Biochemist: The target is pyrroloquinoline quinone (coenzyme PQQ) biosynthesis protein C from Actinomycetes.

Target sequence: MTATRMELRTDVAEKRVLDLAESVYRHAALNNAFYDLWQSTELPADQVETVARNFYAQVSPTVNRLALVFLRMSPDDLVARAETIENLNDEMGGGDPKKVHTVLLKSFFSALLSRIRGRQVDFDDIDPTVLPATQRLVDEGAKLFGHENVKVGCGALLAQEWHAYAQLVRLYEGARNYMHHFALEEFHEHCEFFYLHIGATEKEHKLHAVSSSAALCRTEEDLAALEQGFTGYLDLLAGFWNELADAVSAEPRP

Starting minibinder: MKKYLSYKPKSEEEREKFVQWILANVKVLLNRFVKNGELTEDEANDIMDELYEDSMEGVDFEDPDEYERVVEVLDEIIEALEEALS

Structure prediction before any mutation:
Amino acid sequence: MTATRMELRTDVAEKRVLDLAESVYRHAALNNAFYDLWQSTELPADQVETVARNFYAQVSPTVNRLALVFLRMSPDDLVARAETIENLNDEMGGGDPKKVHTVLLKSFFSALLSRIRGRQVDFDDIDPTVLPATQRLVDEGAKLFGHENVKVGCGALLAQEWHAYAQLVRLYEGARNYMHHFALEEFHEHCEFFYLHIGATEKEHKLHAVSSSAALCRTEEDLAALEQGFTGYLDLLAGFWNELADAVSAEPRP
Amino acid sequence: MKKYLSYKPKSEEEREKFVQWILANVKVLLNRFVKNGELTEDEANDIMDELYEDSMEGVDFEDPDEYERVVEVLDEIIEALEEALS
């Protein structure tokens, strides 16, 4: 008998995974200079465009990230697979292509940039070039979510699930700084990307993700793999936000 | 201030979406209390769960009077939160 084959008690694994998930609120991915700047002031149009193209690139692989983890989950893990399919369905608009989250995000940035620049701007026509940290997040994120050890991918997924709500609230707070460019009824129509997920069911969804992740962690080695994916993805997000903050702060100040 | 009551959505669906948007604005204000250290993230989320339940569940959004009552309560909550933050 080897020590690596000793199983963790279910309640111990669940406590460990919950503690890990809750650590997201203290991580630099949610506590950084970009959110401070974005929430405190309007940015000039060129900087808003930089935010738009980099944030779009951060979120646009979300469906593929979920799919990569889903494909590596055991077919017998019906709970985690069903939850992942529910997440995929939501990201894809619940069967309505006009409600696909990336479509909603493009709509928001097209409207925002059009008002700031005083002319029609289509998000699909802007320069898609992204910052090096954004490209690293995309490339290295794919390796985490598609990792050969599925527990690493599940850790990244857990980080995404626990980070996403707080990210959307922080981004929406800064978006409100631009509300004065719109009539009240116009602004809310453009903000659907943000407020679709600010609702009552997030707590239960996050706790289900903890339970599903903990069910995969039978040994200390399993927990270490989950932690690798969780922390690795949050570190990529922190790098993304920090470099974005530097980029939008680099312009001459008045 | 009653700024949200000035908008009169014409359908059940639009009333529901507008209330969801107002709830998002409440969450932004609660998040400022989290940033100040006066609430934890979980406490703010628990408050949001209660407000969502009171504002969305069991409300007949086909009835404009029920919609307006929900908006009036939320507008008062927003005003109170803004005053506490000022």

Structural biologist: Every structure and outcome here is computed, not measured.

Biochemist: The first trial is Trp21→Leu + Ala24→Asn. Binder Trp21 hydrogen-bonds to target Tyr172 and lies against Met179, Leu184, Phe187, His188 and Tyr195; Ala24 meets target Tyr172, Tyr195 and Ile198. Hypothetically, would binding be better or worse?

Structural biologist: Far worse, by prediction. No reliable bound arrangement emerges. Leucine cannot make the indole's hydrogen bond, and asparagine may crowd a snug, nonpolar spot.

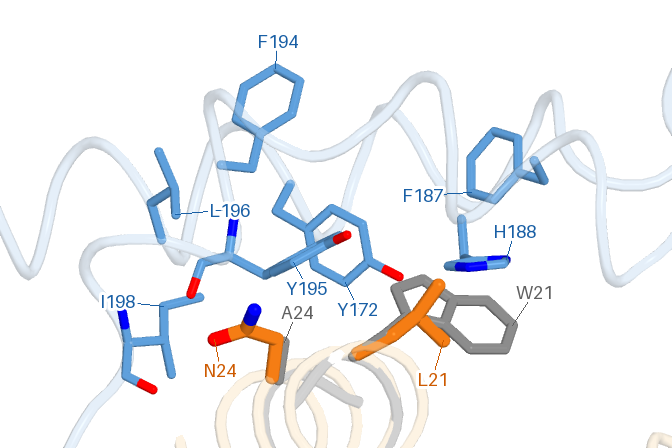
Trp21→Leu + Ala24→Asn overlaid on the earlier pose near target Tyr172 and Tyr195, with old side chains gray, new ones orange and target residues blue. Throughout, dashed lines are the polar contacts of just the one model drawn; the text goes by what most predictions agree on, which may be fewer bonds.

Biochemist: In Lys35→Tyr + Glu41→Ile, the lysine grazes target Gln39, while the glutamate, on helix 2, touches target Tyr25 and pairs with Arg170. Does binding go up, down or stay flat?

Structural biologist: Sharply down, in the model. The binder's placement becomes uncertain, possibly because the salt bridge is gone.

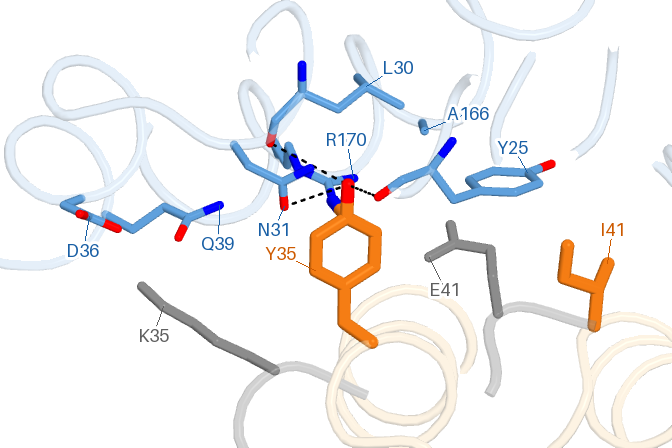
Lys35→Tyr + Glu41→Ile near target Tyr25, Gln39 and Arg170.

Biochemist: Lys17→Val + Glu41→Leu replaces that glutamate again, plus a lysine paired with target Glu192 near Lys99. Should we expect improvement?

Structural biologist: No, expect a steep decline, with no dependable pose. Both variants lacking Glu41 fare badly, hinting that its charge matters, though neither changes it alone.

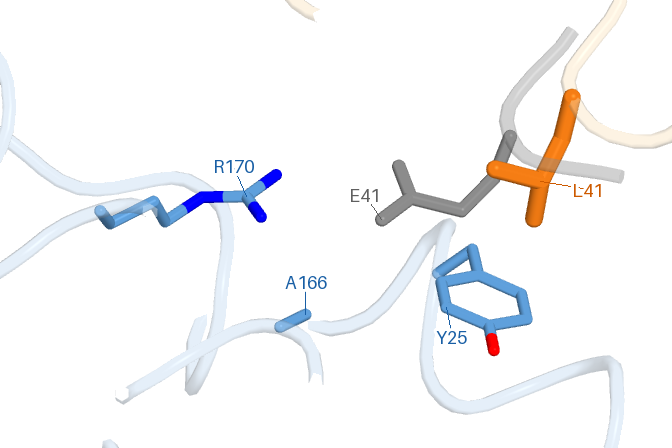
Glu41→Leu near target Tyr25, Ala166 and Arg170.

Biochemist: Take Phe18→Gln + Arg32→Met, on helix 1. Phe18 rests on target Leu184 and His188; Arg32 pairs with target Glu173 beside the like-charged Arg176. Better or worse?

Structural biologist: Predicted to be worse. Gln18 only brushes target His188, and Met32 hardly reaches target Glu173. Losing ring packing and a salt bridge probably outweighs any relief from repulsion.

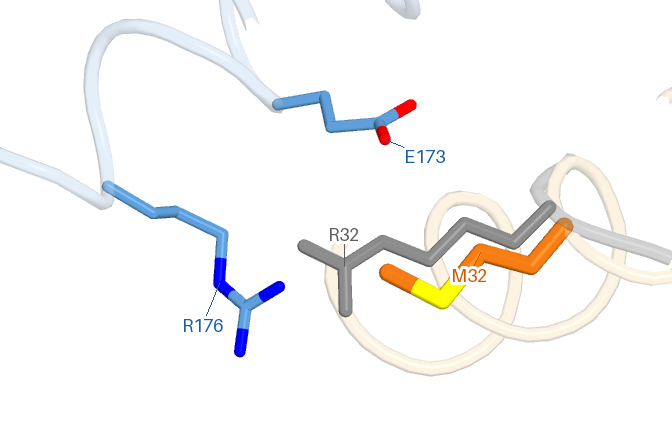
Arg32→Met beside target Glu173 and Arg176.

Biochemist: With Tyr4→Lys + Asn25→Leu, the loop tyrosine touches target Leu184, and the asparagine hydrogen-bonds to target Tyr172 and Arg176. Up, down or flat?

Structural biologist: Computed binding goes down. Lys4 finds no lasting partner, while Leu25 leans on target Arg176. Its side chain cannot hydrogen-bond, which may contribute.

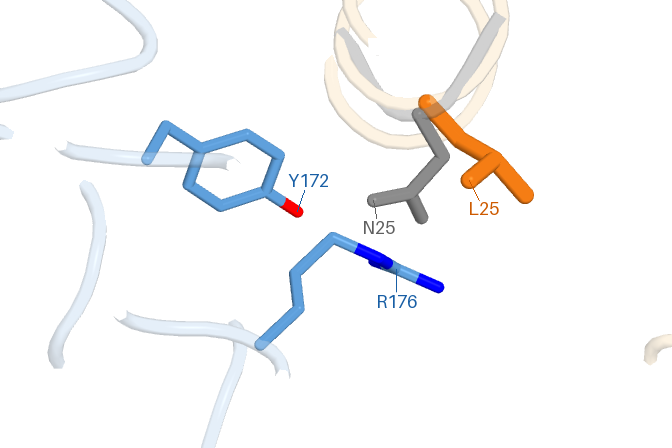
Asn25→Leu beside target Tyr172 and Arg176.

Biochemist: Asp49→Ser + Tyr52→Arg changes two helix 2 residues that touch target Ala200, with the tyrosine also covering target Gly199. Should the binder improve?

Structural biologist: No, expect a large decline. Both replacements merely skim those residues, suggesting that helix 2 loses a useful foothold.

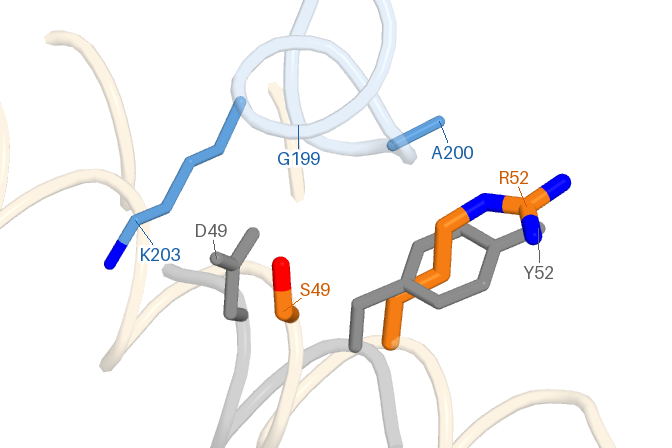
Asp49→Ser + Tyr52→Arg near target Gly199, Ala200 and Lys203.

Biochemist: Phe18→Met + Ala24→Lys replaces the ring on target Leu184 and His188, and the methyl against target Tyr172, Tyr195 and Ile198. Would that be better or worse?

Structural biologist: Much worse in the prediction, with no convincing complex. As with asparagine earlier, position 24 may lack room for a larger, polar residue, though neither substitution is tested alone.

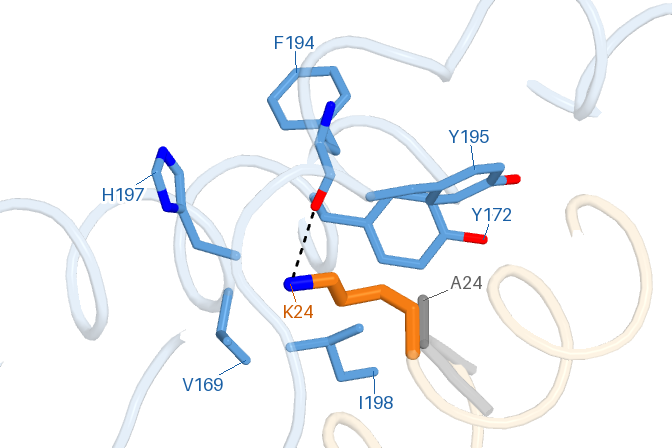
Ala24→Lys among target Tyr172, Tyr195 and Ile198.

Biochemist: Phe18→Tyr + Tyr52→Arg alters that same ring and the one over target Gly199 and Ala200. Which way does binding move?

Structural biologist: It is predicted to stay about flat, so the starting design remains the template. Tyr18 retains target His188; Arg52 touches target Gly199 and hydrogen-bonds to Ile198's backbone. That casts suspicion on Asp49→Ser in the earlier pairing, although Tyr18 could be masking a cost of arginine.

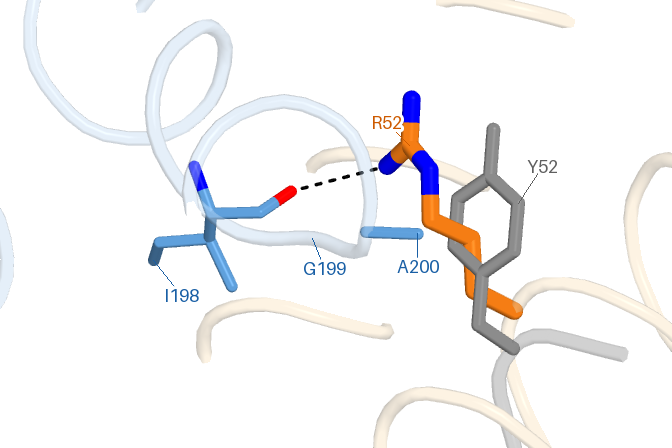
Tyr52→Arg beside target Ile198, Gly199 and Ala200.

Biochemist: In Glu14→Asp + Asn31→Met, both on helix 1, the glutamate has no stable target contact and the asparagine touches target Val169. Should we expect a gain?

Structural biologist: Yes, improvement is expected, and this becomes the template. Asp14 also lacks a partner, while Met31 stays on target Val169. Methionine plausibly suits that nonpolar neighbor better, but Asp14 may contribute.

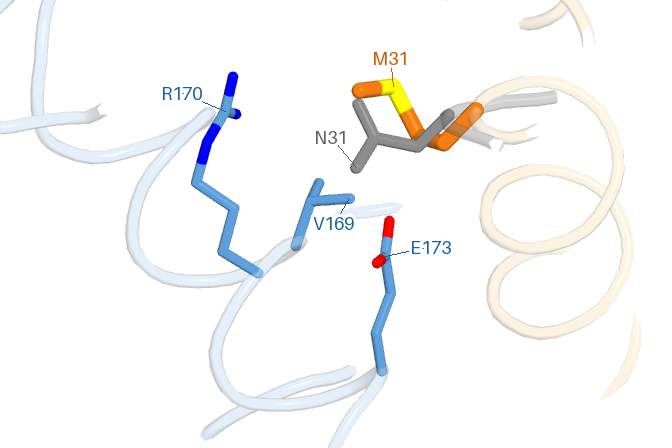
Asn31→Met near target Val169, Arg170 and Glu173.

Biochemist: Consider Asn25→Gly + Lys27→Glu. Asn25 hydrogen-bonds to target Tyr172 and Arg176; Lys27 lies along target Val169 and Ile198. Better or worse?

Structural biologist: Far worse, as modelled. Gly25 scarcely reaches either partner, and Glu27 keeps only target Val169. Both replacements of Asn25 sacrifice its hydrogen bonds, and glycine may also loosen the helix.

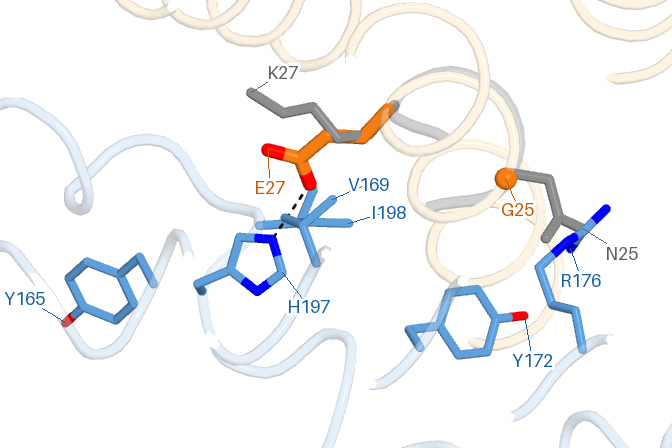
Asn25→Gly + Lys27→Glu near target Val169, Tyr172, Arg176 and Ile198.

Biochemist: For Lys2→Tyr + Phe18→Tyr, the loop lysine has no regular target partner, and the phenylalanine sits on target Leu184 and His188. Up, down or flat?

Structural biologist: Up, by prediction, and both substitutions join the template. Tyr2 makes no persistent contact, and Tyr18 touches target His188. Binder Lys17 and Gln20 gain packing on target Glu192 and Gly199 respectively, but binder Trp21 loses some, so the contacts don't clearly explain the gain.

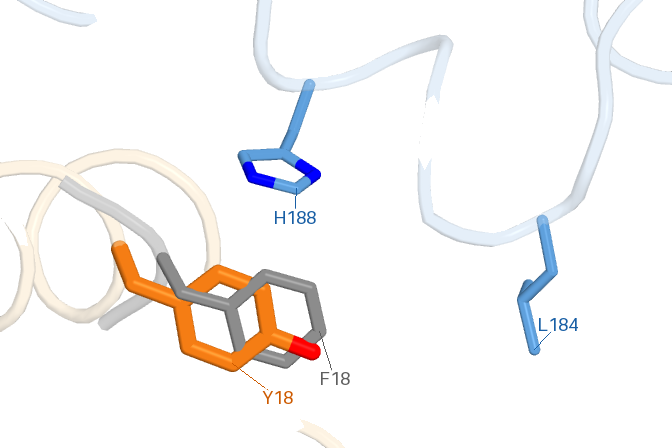
Phe18→Tyr beside target Leu184 and His188.

Biochemist: Val28→Gln + Met31→Arg replaces a valine nestled against target Tyr172, Glu173 and Arg176, and the methionine on target Val169. Should binding improve?

Structural biologist: No, expect a severe decline. The binder has no trustworthy placement, perhaps because these longer, polar side chains disrupt close packing along helix 1.

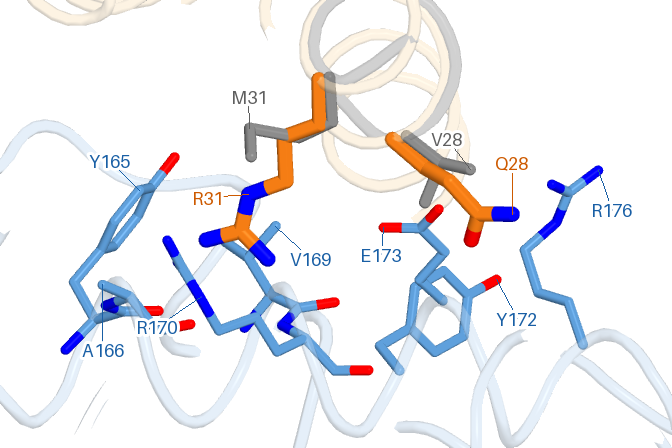
Val28→Gln + Met31→Arg overlaid on the earlier pose near target Val169, Tyr172, Glu173 and Arg176.

Biochemist: In Asn45→His + Tyr52→Phe, the asparagine hydrogen-bonds to target Tyr25 and Glu202, and the tyrosine spans target Gly199 to Thr201. Hypothetically, better or worse?

Structural biologist: Worse, the model says. His45 keeps those bonds and adds target Lys206, while Phe52 loses target Thr201. Binder Glu13 also loses its salt bridge to target Lys99, but others form, leaving the cause unclear.

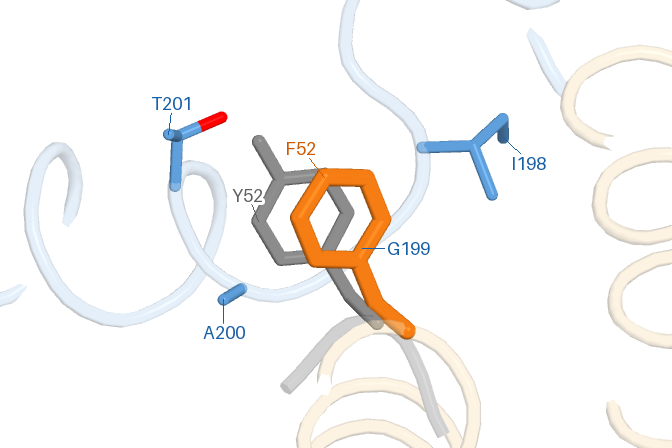
Tyr52→Phe near target Gly199, Ala200 and Thr201.

Biochemist: Now Gln20→Ile + Lys35→Arg. Gln20 touches target Tyr195 and hydrogen-bonds to Gly199's backbone; in this template, Lys35 bonds to target Gln39 and pairs with Glu173. Up, down or flat?

Structural biologist: Predicted binding is down. Ile20 keeps only target Tyr195, and Arg35 only target Glu173. The missing hydrogen bonds are a plausible cause.

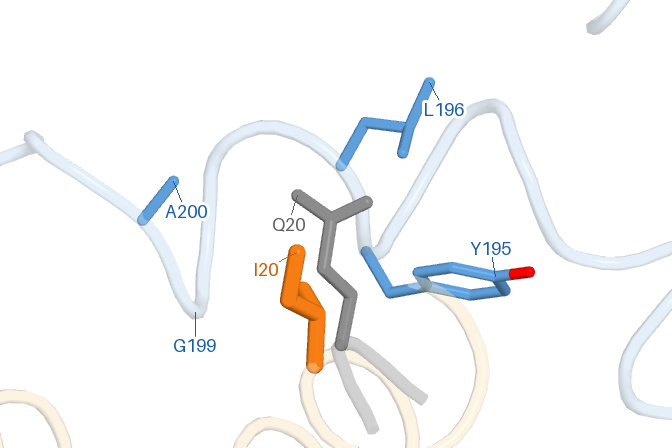
Gln20→Ile near target Tyr195 and Gly199.

Biochemist: With Lys17→Tyr + Tyr52→Asn, the lysine pairs with target Glu192 and touches Tyr195, while the old tyrosine covers target Gly199 to Thr201. Should we expect improvement?

Structural biologist: No, expect a large drop. Tyr17 hydrogen-bonds to the target backbone at His188 and Glu192, and Asn52 does so at Ala200. These bonds apparently cannot replace the lost salt bridge and the ring at position 52.

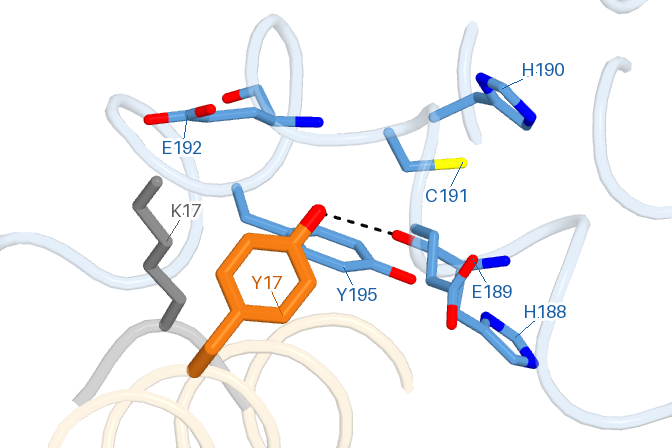
Lys17→Tyr near target His188, Glu192 and Tyr195.

Biochemist: Which design comes out best overall?

Structural biologist: The one carrying Lys2→Tyr + Glu14→Asp + Phe18→Tyr + Asn31→Met. It is predicted to be far better than the start, with a confidently modelled interface.

Final sequence: MYKYLSYKPKSEEDREKYVQWILANVKVLLMRFVKNGELTEDEANDIMDELYEDSMEGVDFEDPDEYERVVEVLDEIIEALEEALS

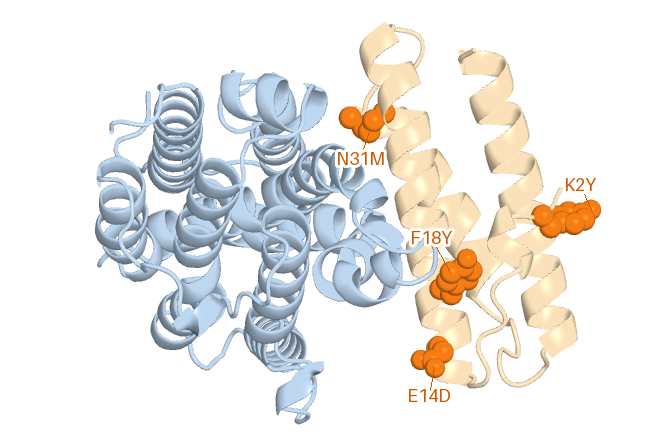
The whole final complex, with the target pale blue, the binder pale orange and side chains differing from the start as orange spheres.

Biochemist: What does this target want from a binder?

Structural biologist: The predictions favor a nonpolar core on helix 1: bulky Trp21, small Ala24, compact Val28 and flexible Met31, facing the target surface around Val169, Tyr172, Tyr195 and Ile198. An aromatic residue at binder position 18 covers target His188.

Around that core, they favor hydrogen-bonding amides at binder positions 20, 25 and 45, with Lys17 and Glu41 opposite target Glu192 and Arg170. On helix 2, Asp49 and Tyr52 hold the target stretch from Gly199 to Lys203.

Since the substitutions come in pairs, these individual preferences are inferences. On that basis, the predictions disfavor putting larger polar residues in the core, removing those salt bridges, or trading the hydrogen bonds at positions 20 and 25 for hydrophobic bulk.